How do you grip a surface that mixes acidic side chains, aromatic rings and strand backbone, where every buried polar group needs a partner to replace water? That is the problem for this nanobody, whose target is the regulator of ribonuclease activity B domain-containing protein from Cellulomonas sp. WB94. All structures and binding effects here are computed, not measured.

Target: MEVGAVCPRLRPVDLESLVDQQRQKTAETWSVLLDHGLREGSPLDVETFFFADDEAAAVSLVEALAAEGTTATTESFQAKAGLFRKKTVWAVQADSALPVASLAVLADLTEAMVRQAARAGAVYDGWGAQIPES

Starting nanobody: QVQLVESGGGLVQPGGRLRLSCAASGFIFGGGAMQWYRQSPGTERELVAAIRTGAGYTDYGDSVKGRFTISRDNAKTTVYLEMNSLKPEDTATYYCSARRKGTNYWGRGTQVTVSS

Here is the predicted structure of the unmutated complex.
Amino acid sequence: MEVGAVCPRLRPVDLESLVDQQRQKTAETWSVLLDHGLREGSPLDVETFFFADDEAAAVSLVEALAAEGTTATTESFQAKAGLFRKKTVWAVQADSALPVASLAVLADLTEAMVRQAARAGAVYDGWGAQIPES
Amino acid sequence: QVQLVESGGGLVQPGGRLRLSCAASGFIFGGGAMQWYRQSPGTERELVAAIRTGAGYTDYGDSVKGRFTISRDNAKTTVYLEMNSLKPEDTATYYCSARRKGTNYWGRGTQVTVSS
């Protein structure tokens, strides 16, 4: 589902629904990783993505992640905000090094990142990973 | 290793359609940005379309807005560019791009030629 508005703020009940949804999406992404040759139990470097519609929220998220030992960066991009209009959106990208990859570990990471985003006033945007060479 | 392989280019008449694909290997995406750029001889490379693969935010260059559509299939690690109402000025090499850990990766490109 595409949303024309960037970074809507979530009500608490909507947050729990989002957590459940994103945990399910992580299970689907995990299946893709396995199909591309990842062995369960291997190390995995994961990138988690976020966006915010103001710089202060993005910086707050980067700082909160750093306080927990997670390296993150932010940069801006332009997004459609309506007919003939664009607005600046801040992307945040966090790196997590997982020593042992499993669905349970990735699902818990997903939930933690969704909740961190909500606390900072940012929006969780999924994750990806580089597939280790065998 | 990250690889991006474009396909689907070719020769079409003005008003024609093409669908480009960018198959990614060496990584999966469930967020982050993927882009299409193009370049013709004697010009600067220009952004054609971009998509954030998680939420699906899109952006388009002014010259292609309304004619081109970017989309993604995260399960197949593939991004598409659907090109309609093609014009001679759309003739270019089209490149797929991804940003990972601050580094931009590029495919080899696929040629699109619009000529009568």
């Amino acid at each position: 589902m595409e949303v024309g508005a960037v970074c809507p703020r979530l009500r608490p009940v909507d947050l729990e629904s989002l957590v459940d949804q994103q945990r399910q999406k992580t299970a689907e992404t995990w299946s893709v990783l396995l199909d591309h040759g990842l062995r369960e139990g291997s190390p995995l470097d994961v990138e988690t993505f976020f966006f915010a519609d103001d710089e202060a929220a993005a910086v707050s998220l980067v700082e909160a992640l750093a306080a927990e030992g997670t390296t993150a960066t932010t940069e801006s991009f332009q997004a459609k905000a309506g007919l003939f209009r664009k607005k600046t959106v801040w992307a945040v990208q966090a790196d997590s090094a997982l020593p042992v990859a499993s669905l349970a570990v990735l699902a818990d990471l997903t939930e933690a990142m969704v909740r961190q985003a909500a606390r900072a006033g940012a929006v969780y945007d999924g994750w990806g990973a580089q597939i280790p060479e065998s | 290793q990250v690889q991006l392989v474009e396909s689907g280019g070719g020769l079409v008449q003005p008003g024609g359609r093409l669908r480009l694909s960018c198959a990614a290997s060496g990584f999966i995406f469930g967020g982050g940005a993927m882009q299409w750029y193009r370049q013709s001889p004697g010009t600067e490379r220009e952004l054609v379309a971009a998509i954030r693969t998680g939420a699906g935010y899109t952006d388009y260059g002014d010259s292609v807005k309304g004619r081109f559509t970017i989309s993604r299939d995260n399960a197949k690690t593939t991004v598409y560019l659907e090109m309609n109402s093609l014009k001679p000025e759309d003739t270019a090499t089209y490149y797929c791009s991804a940003r990972r850990k601050g580094t931009n990766y590029w495919g080899r490109g696929t040629q699109v030629t619009v000529s009568s």

Numbering runs sequentially along each chain, not by an antibody scheme. Initially, the binder's CDR1 loop pairs with the backbone of target Trp127, Ala129 and Ile131, CDR2 lies against target Phe51 and Phe77, and the basic CDR3 meets target Asp45, Glu47 and Glu75. Each step modifies the best design so far, which I call the reference.

Step 1 is R99Y, replacing a CDR3 arginine that forms a salt bridge with target Glu75. The thing to know about R99Y is that it leaves the predicted interaction about the same, so it is not kept. The tyrosine only grazes target Gln93, but the binder shifts and its Gly32 gains hydrogen bonds to target Asp125, which may offset the lost charge pairing.

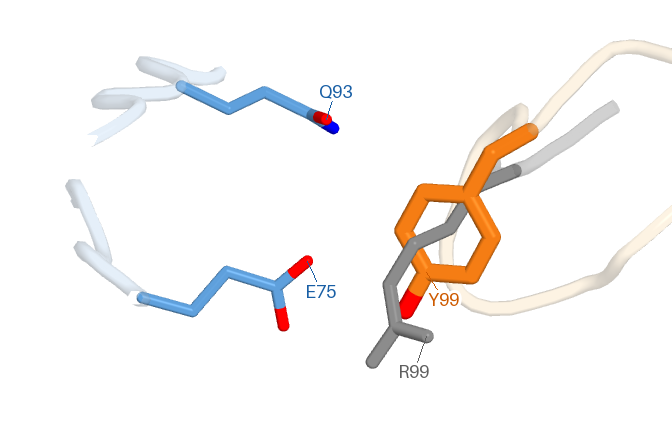
R99Y near target Glu75 and Gln93, with the old side chain gray, the new one orange and target residues blue. Dashes in these pictures mark polar contacts in a single prediction; the text follows the consensus of the predictions, so the two can differ.

Step 2 is G26K/R52Y. In CDR1, Gly26 pairs with the backbone of target Ile131, while Arg52 in CDR2 rests against target Phe77. The binder bearing both is predicted to stick better and becomes the reference. Lys26 keeps the backbone bond, Tyr52 meets target Phe51, Leu83 and Asp125, and in the shifted pose binder Gly31 pairs with target Trp127. Longer backbone pairing may help, though neither replacement can be credited alone.

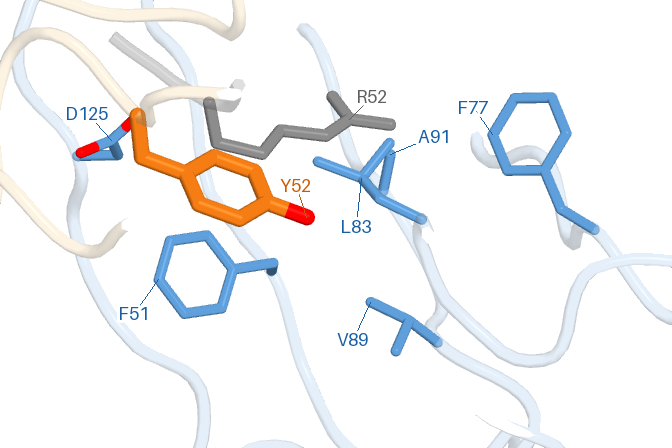
R52Y among target Phe51, Phe77, Leu83 and Asp125.

Step 3, K26A/G31K, changes CDR1 residues that bond to the backbone of target Ile131 and Trp127, respectively. Due to this pair, the modelled interaction is severely undermined. No reliable pose emerges, so there are no new contacts to interpret. My guess is that lysine fits poorly where glycine lay so close to the strand, but its effect is not isolated.

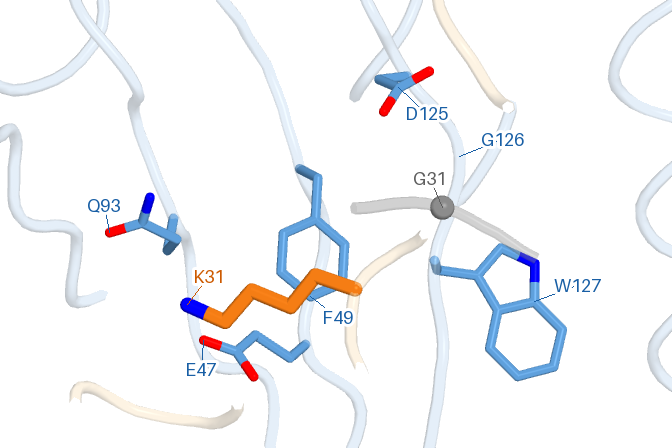
G31K laid onto the earlier design's pose, near target Phe49, Asp125 and Trp127.

Step 4 is A55V in CDR2, where the alanine backbone hydrogen-bonds to target Asp125. This replacement strengthens the predicted interaction and is carried forward. Valine keeps that bond and adds packing against target Phe51 and Asp125, while binder Arg99 settles against target Glu75. The small branched side chain probably fills space beside the aromatic ring without disturbing the backbone.

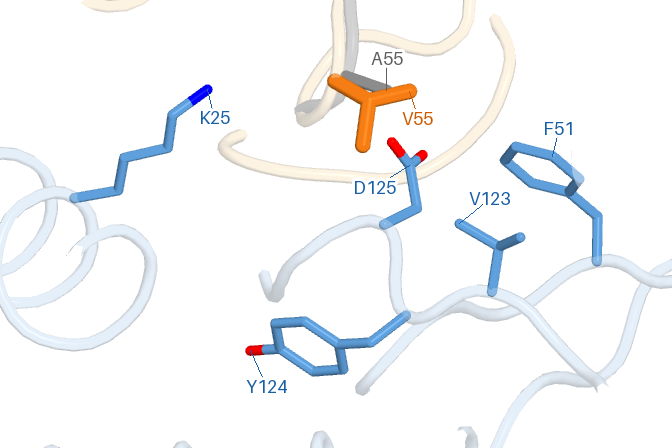
A55V beside target Phe51, Val123 and Asp125.

Step 5 is K101R in CDR3, where lysine lies against target Glu47 and bonds to it through its own backbone. The binder bearing K101R is expected to stick about as well as the reference, which stays. Arginine preserves those contacts and adds a salt bridge to target Asp95. Such a surface charge pair may barely repay the cost of shedding water.

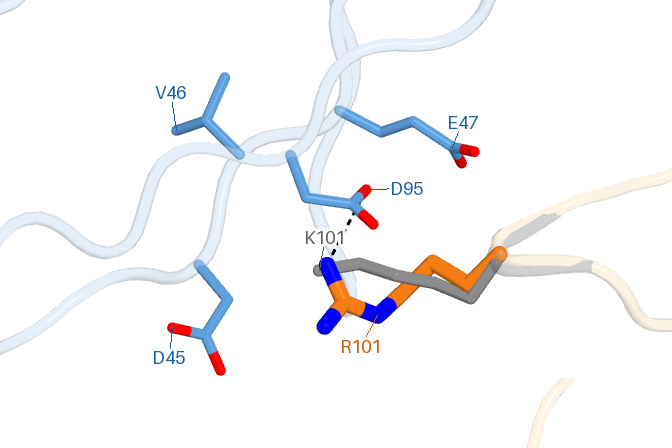
K101R with target Asp45, Glu47 and Asp95.

Step 6, G30W, replaces a CDR1 glycine paired with the backbone of target Trp127. Due to G30W, predicted binding falls sharply. The backbone bond survives, and the indole lies against target Lys25 and Thr29, so the contacts alone do not explain the drop. Fitting so large a ring here may strain the loop.

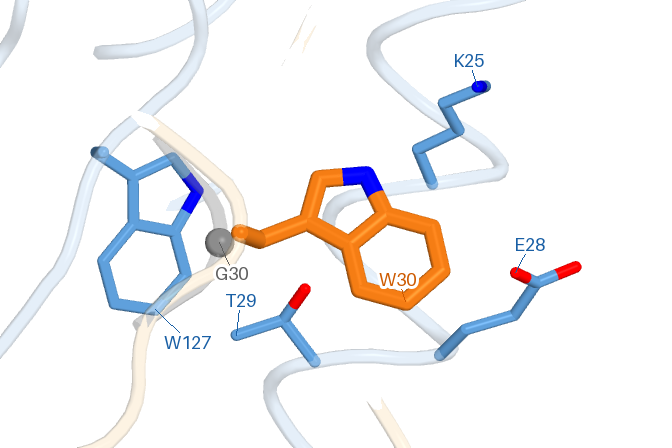
G30W near target Lys25, Thr29 and Trp127.

Step 7 is G31Y/G54W. Binder Gly31 pairs with target Trp127, and the backbone of Gly54 in CDR2 bonds to target Lys25 and Asp125. The thing to know here is that the computed interaction weakens greatly. Tyr31 merely brushes target Phe49, while Trp54 meets target Gln22 and Asp125. The binder moves and loses hydrogen bonds from its Gly30 and Gly32, suggesting that the added bulk pries CDR1 from the strand.

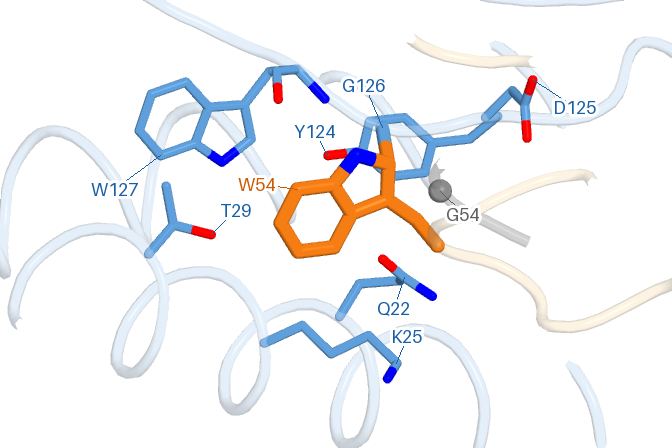
G54W with target Gln22, Lys25 and Asp125.

Step 8 is F27M/G30S/Y52R. Phe27 in CDR1 skims target Ala129 through Ile131, binder Gly30 pairs with target Trp127, and binder Tyr52 contacts target Phe51 and Asp125. The binder bearing all three is predicted to stick better and takes over as the reference. Met27 remains peripheral. Ser30 keeps the pairing, touches target Thr29 and bonds through its hydroxyl to the target Trp127 backbone. Arg52 lies against target Phe51 and Phe77 and forms a salt bridge with Asp125. Both new polar contacts look useful, but their contributions cannot be separated.

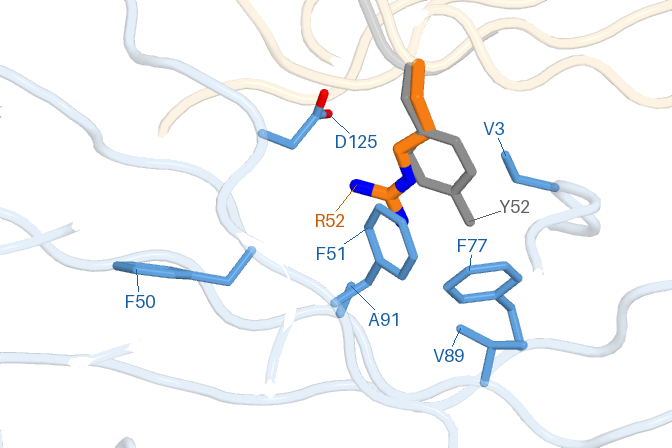
Y52R among target Phe51, Phe77 and Asp125.

Step 9 is G54K, at the CDR2 glycine whose backbone bonds to target Asp125. Due to G54K, the predicted interaction is badly undermined. Lysine retains that bond and adds one to target Gln22, but the pose shifts and binder Gly31 loses its pairing with target Trp127. A side chain here seems to gain local contacts at the expense of CDR1.

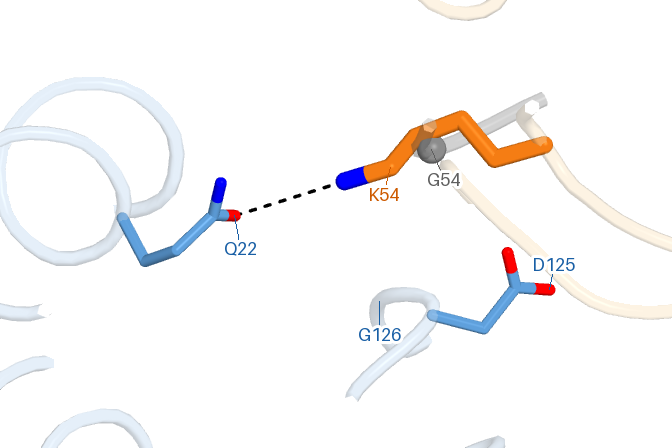
G54K beside target Gln22, Asp125 and Gly126.

Step 10 is F29L/K101R/N104R. Phe29 in CDR1 lightly touches target Thr29, Trp127 and Gly128. In CDR3, Lys101 holds target Glu47 and Asn104 has no lasting partner. Together, the replacements weaken the modelled interaction. Arg101 trades target Glu47 for a salt bridge with Asp95, Arg104 pairs with target Glu2, and Leu29 loses touch with the target. The new charge pairs apparently cannot cover the losses.

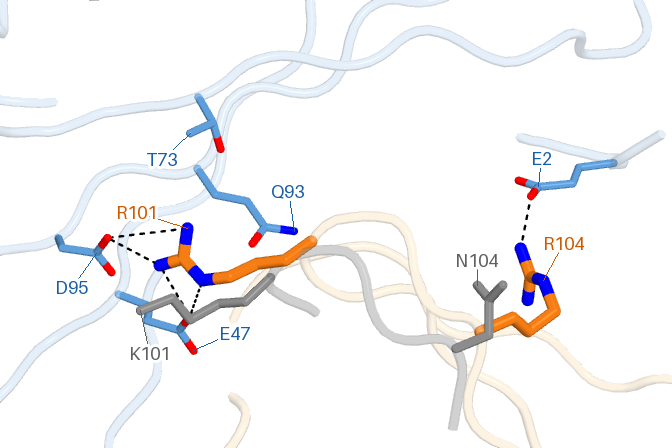
K101R/N104R near target Glu2, Glu47 and Asp95, with the old binder laid onto the new pose.

Step 11 takes F29L alone, removing the ring that skims target Trp127 and Gly128. The binder bearing it is predicted to stick far worse than the reference. Leucine finds no stable contact, binder Ser30 loses its backbone pairing with target Trp127, and binder Ile28 leaves target His36. I infer that Phe29 supports the shape of CDR1, so a residue can matter while hardly touching the target.

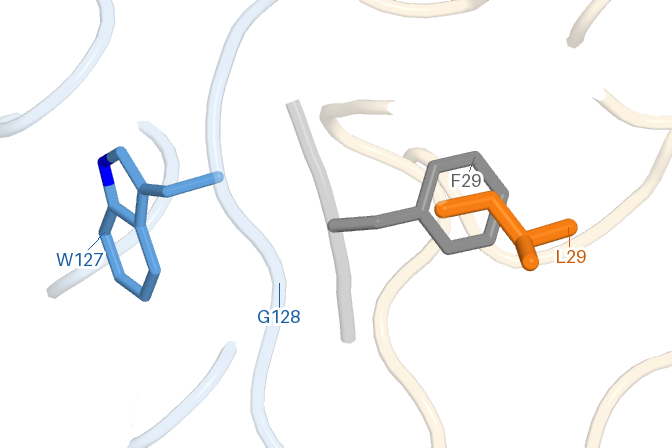
F29L near target Trp127 and Gly128.

Step 12 is S30Y/R52F/R99P. Binder Ser30 bonds to target Trp127, while binder Arg52 and Arg99 form salt bridges with target Asp125 and Glu75, respectively. Due to these replacements, the computed interaction is undermined. Tyr30 meets target Thr29 and Val32, Phe52 sits among target Phe51, Phe77, Val89 and Asp125, and Pro99 touches target Phe77. The pose shifts and binder residues 30 to 32 lose their backbone pairing. Hydrophobic packing seems a poor exchange for that polar network.

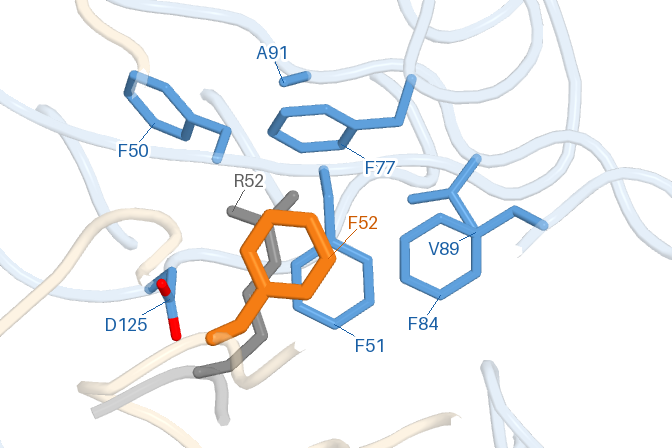
R52F among target Phe51, Phe77, Val89 and Asp125.

Step 13 is Q35I, at the end of CDR1, where glutamine has no persistent target contact. The thing to know about Q35I is that it weakens predicted binding. Isoleucine does not engage the target either, yet binder Arg52 loses its salt bridge to target Asp125 and binder Val2 leaves target Gln130. The effect is probably indirect, through the way the loops are supported.

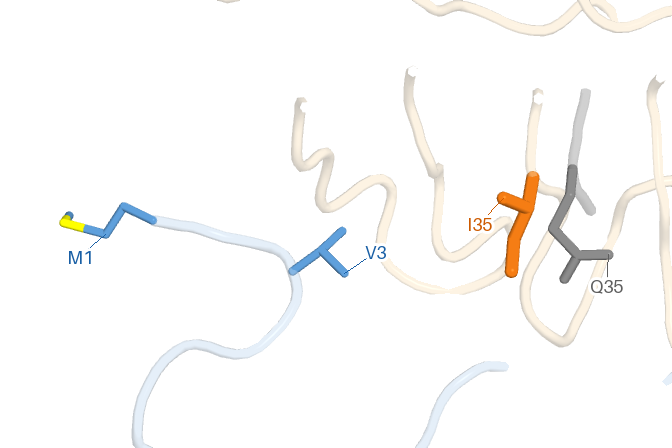
Q35I with target Met1 and Val3.

Step 14 is F29L/R52Y/Y105R. Binder Phe29 grazes target Trp127, binder Arg52 engages target Phe51, Phe77 and Asp125, and Tyr105 in CDR3 brushes target Gln130. This binder is expected to stick worse than the reference. Tyr52 still touches target Phe51 and Asp125 but cannot form a salt bridge, and Leu29 and Arg105 find no regular partners. In the shifted pose, binder Ile28 unpairs from target Ala129. F29L is a plausible contributor, given its effect alone.

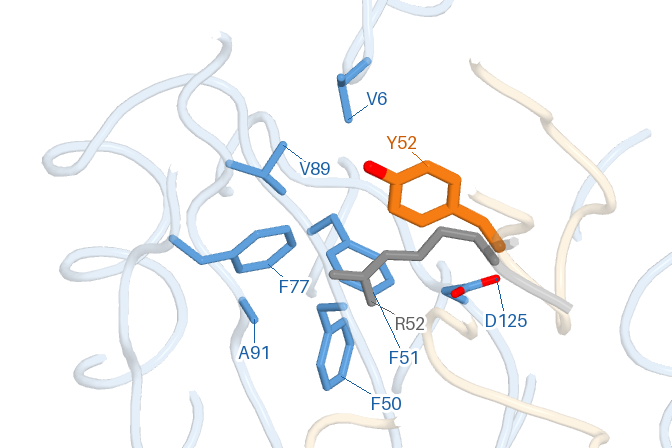
R52Y beside target Phe51, Phe77 and Asp125.

Step 15 is A50H/G54L/T58I, all in CDR2. Ala50 has no consistent contact, Gly54 bonds to target Asp125, and Thr58 skims target Gly4. Due to this set, the predicted interaction is heavily undermined. His50 stays unengaged, Ile58 grazes target Met1, and Leu54 keeps its bond while resting on target Asp125. The binder shifts, and its Gly31 and Gly32 lose hydrogen bonds. This resembles G54K, making position 54 the likeliest cause.

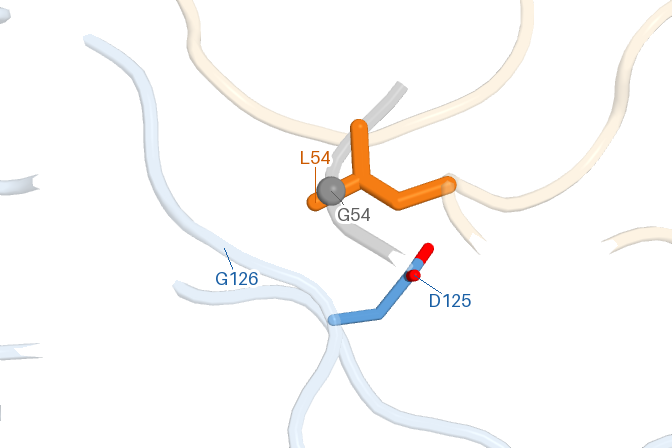
G54L next to target Asp125 and Gly126.

Step 16 is K26G/G32F, at CDR1 residues paired with the backbone of target Ile131 and Asp125, respectively. The combination greatly weakens the modelled interaction. Gly26 keeps its bond, but Phe32 gives up target Asp125 and only brushes target Phe49. As the pose moves, binder Gly31 also releases target Trp127. The ring at position 32 is the more likely problem, although it is not tested alone.

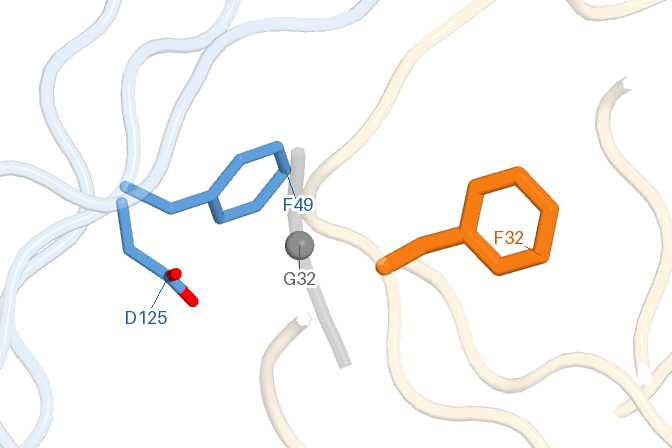
G32F with target Phe49 and Asp125.

The best design overall comes from step 8, with a confidently modelled interface and far better predicted binding than the start. It carries G26K/F27M/G30S/A55V, with position 52 back at arginine.

Final nanobody: QVQLVESGGGLVQPGGRLRLSCAASKMIFSGGAMQWYRQSPGTERELVAAIRTGVGYTDYGDSVKGRFTISRDNAKTTVYLEMNSLKPEDTATYYCSARRKGTNYWGRGTQVTVSS

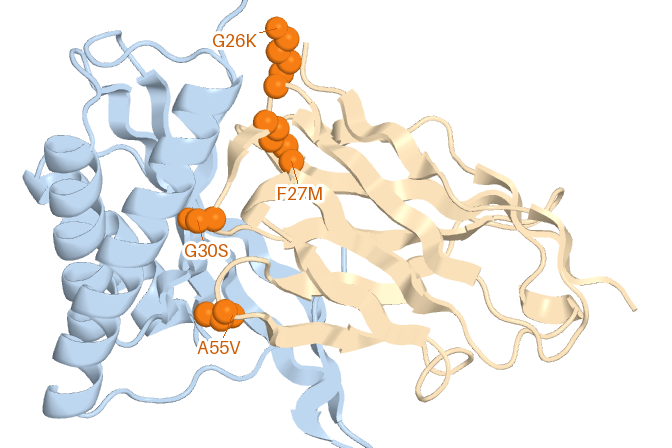
The final complex, with the target pale blue, the binder pale orange and side chains that differ from the start as orange spheres.

What the predictions favor above all is a CDR1 whose backbone, at positions 26, 28 and 30 to 32, pairs along target Asp125 to Ile131. On the binder, that means a small residue such as serine at 30, glycines at 31 and 32, Phe29 as a likely support, and hydrophobic Ile28 against target Val32, Leu33 and His36. In CDR2, they favor glycine at 54, valine at 55 against target Phe51, and, less certainly, arginine at 52, which suits both the target's phenylalanines and its Asp125. Basic CDR3 residues at 99 and 101 meet target Glu75 and Glu47, but extra salt bridges from that loop bring no predicted gain. Avoid bulk at binder positions 30 to 32 and 54, leucine at 29, isoleucine at 35, and new side-chain contacts that come at the cost of backbone pairing.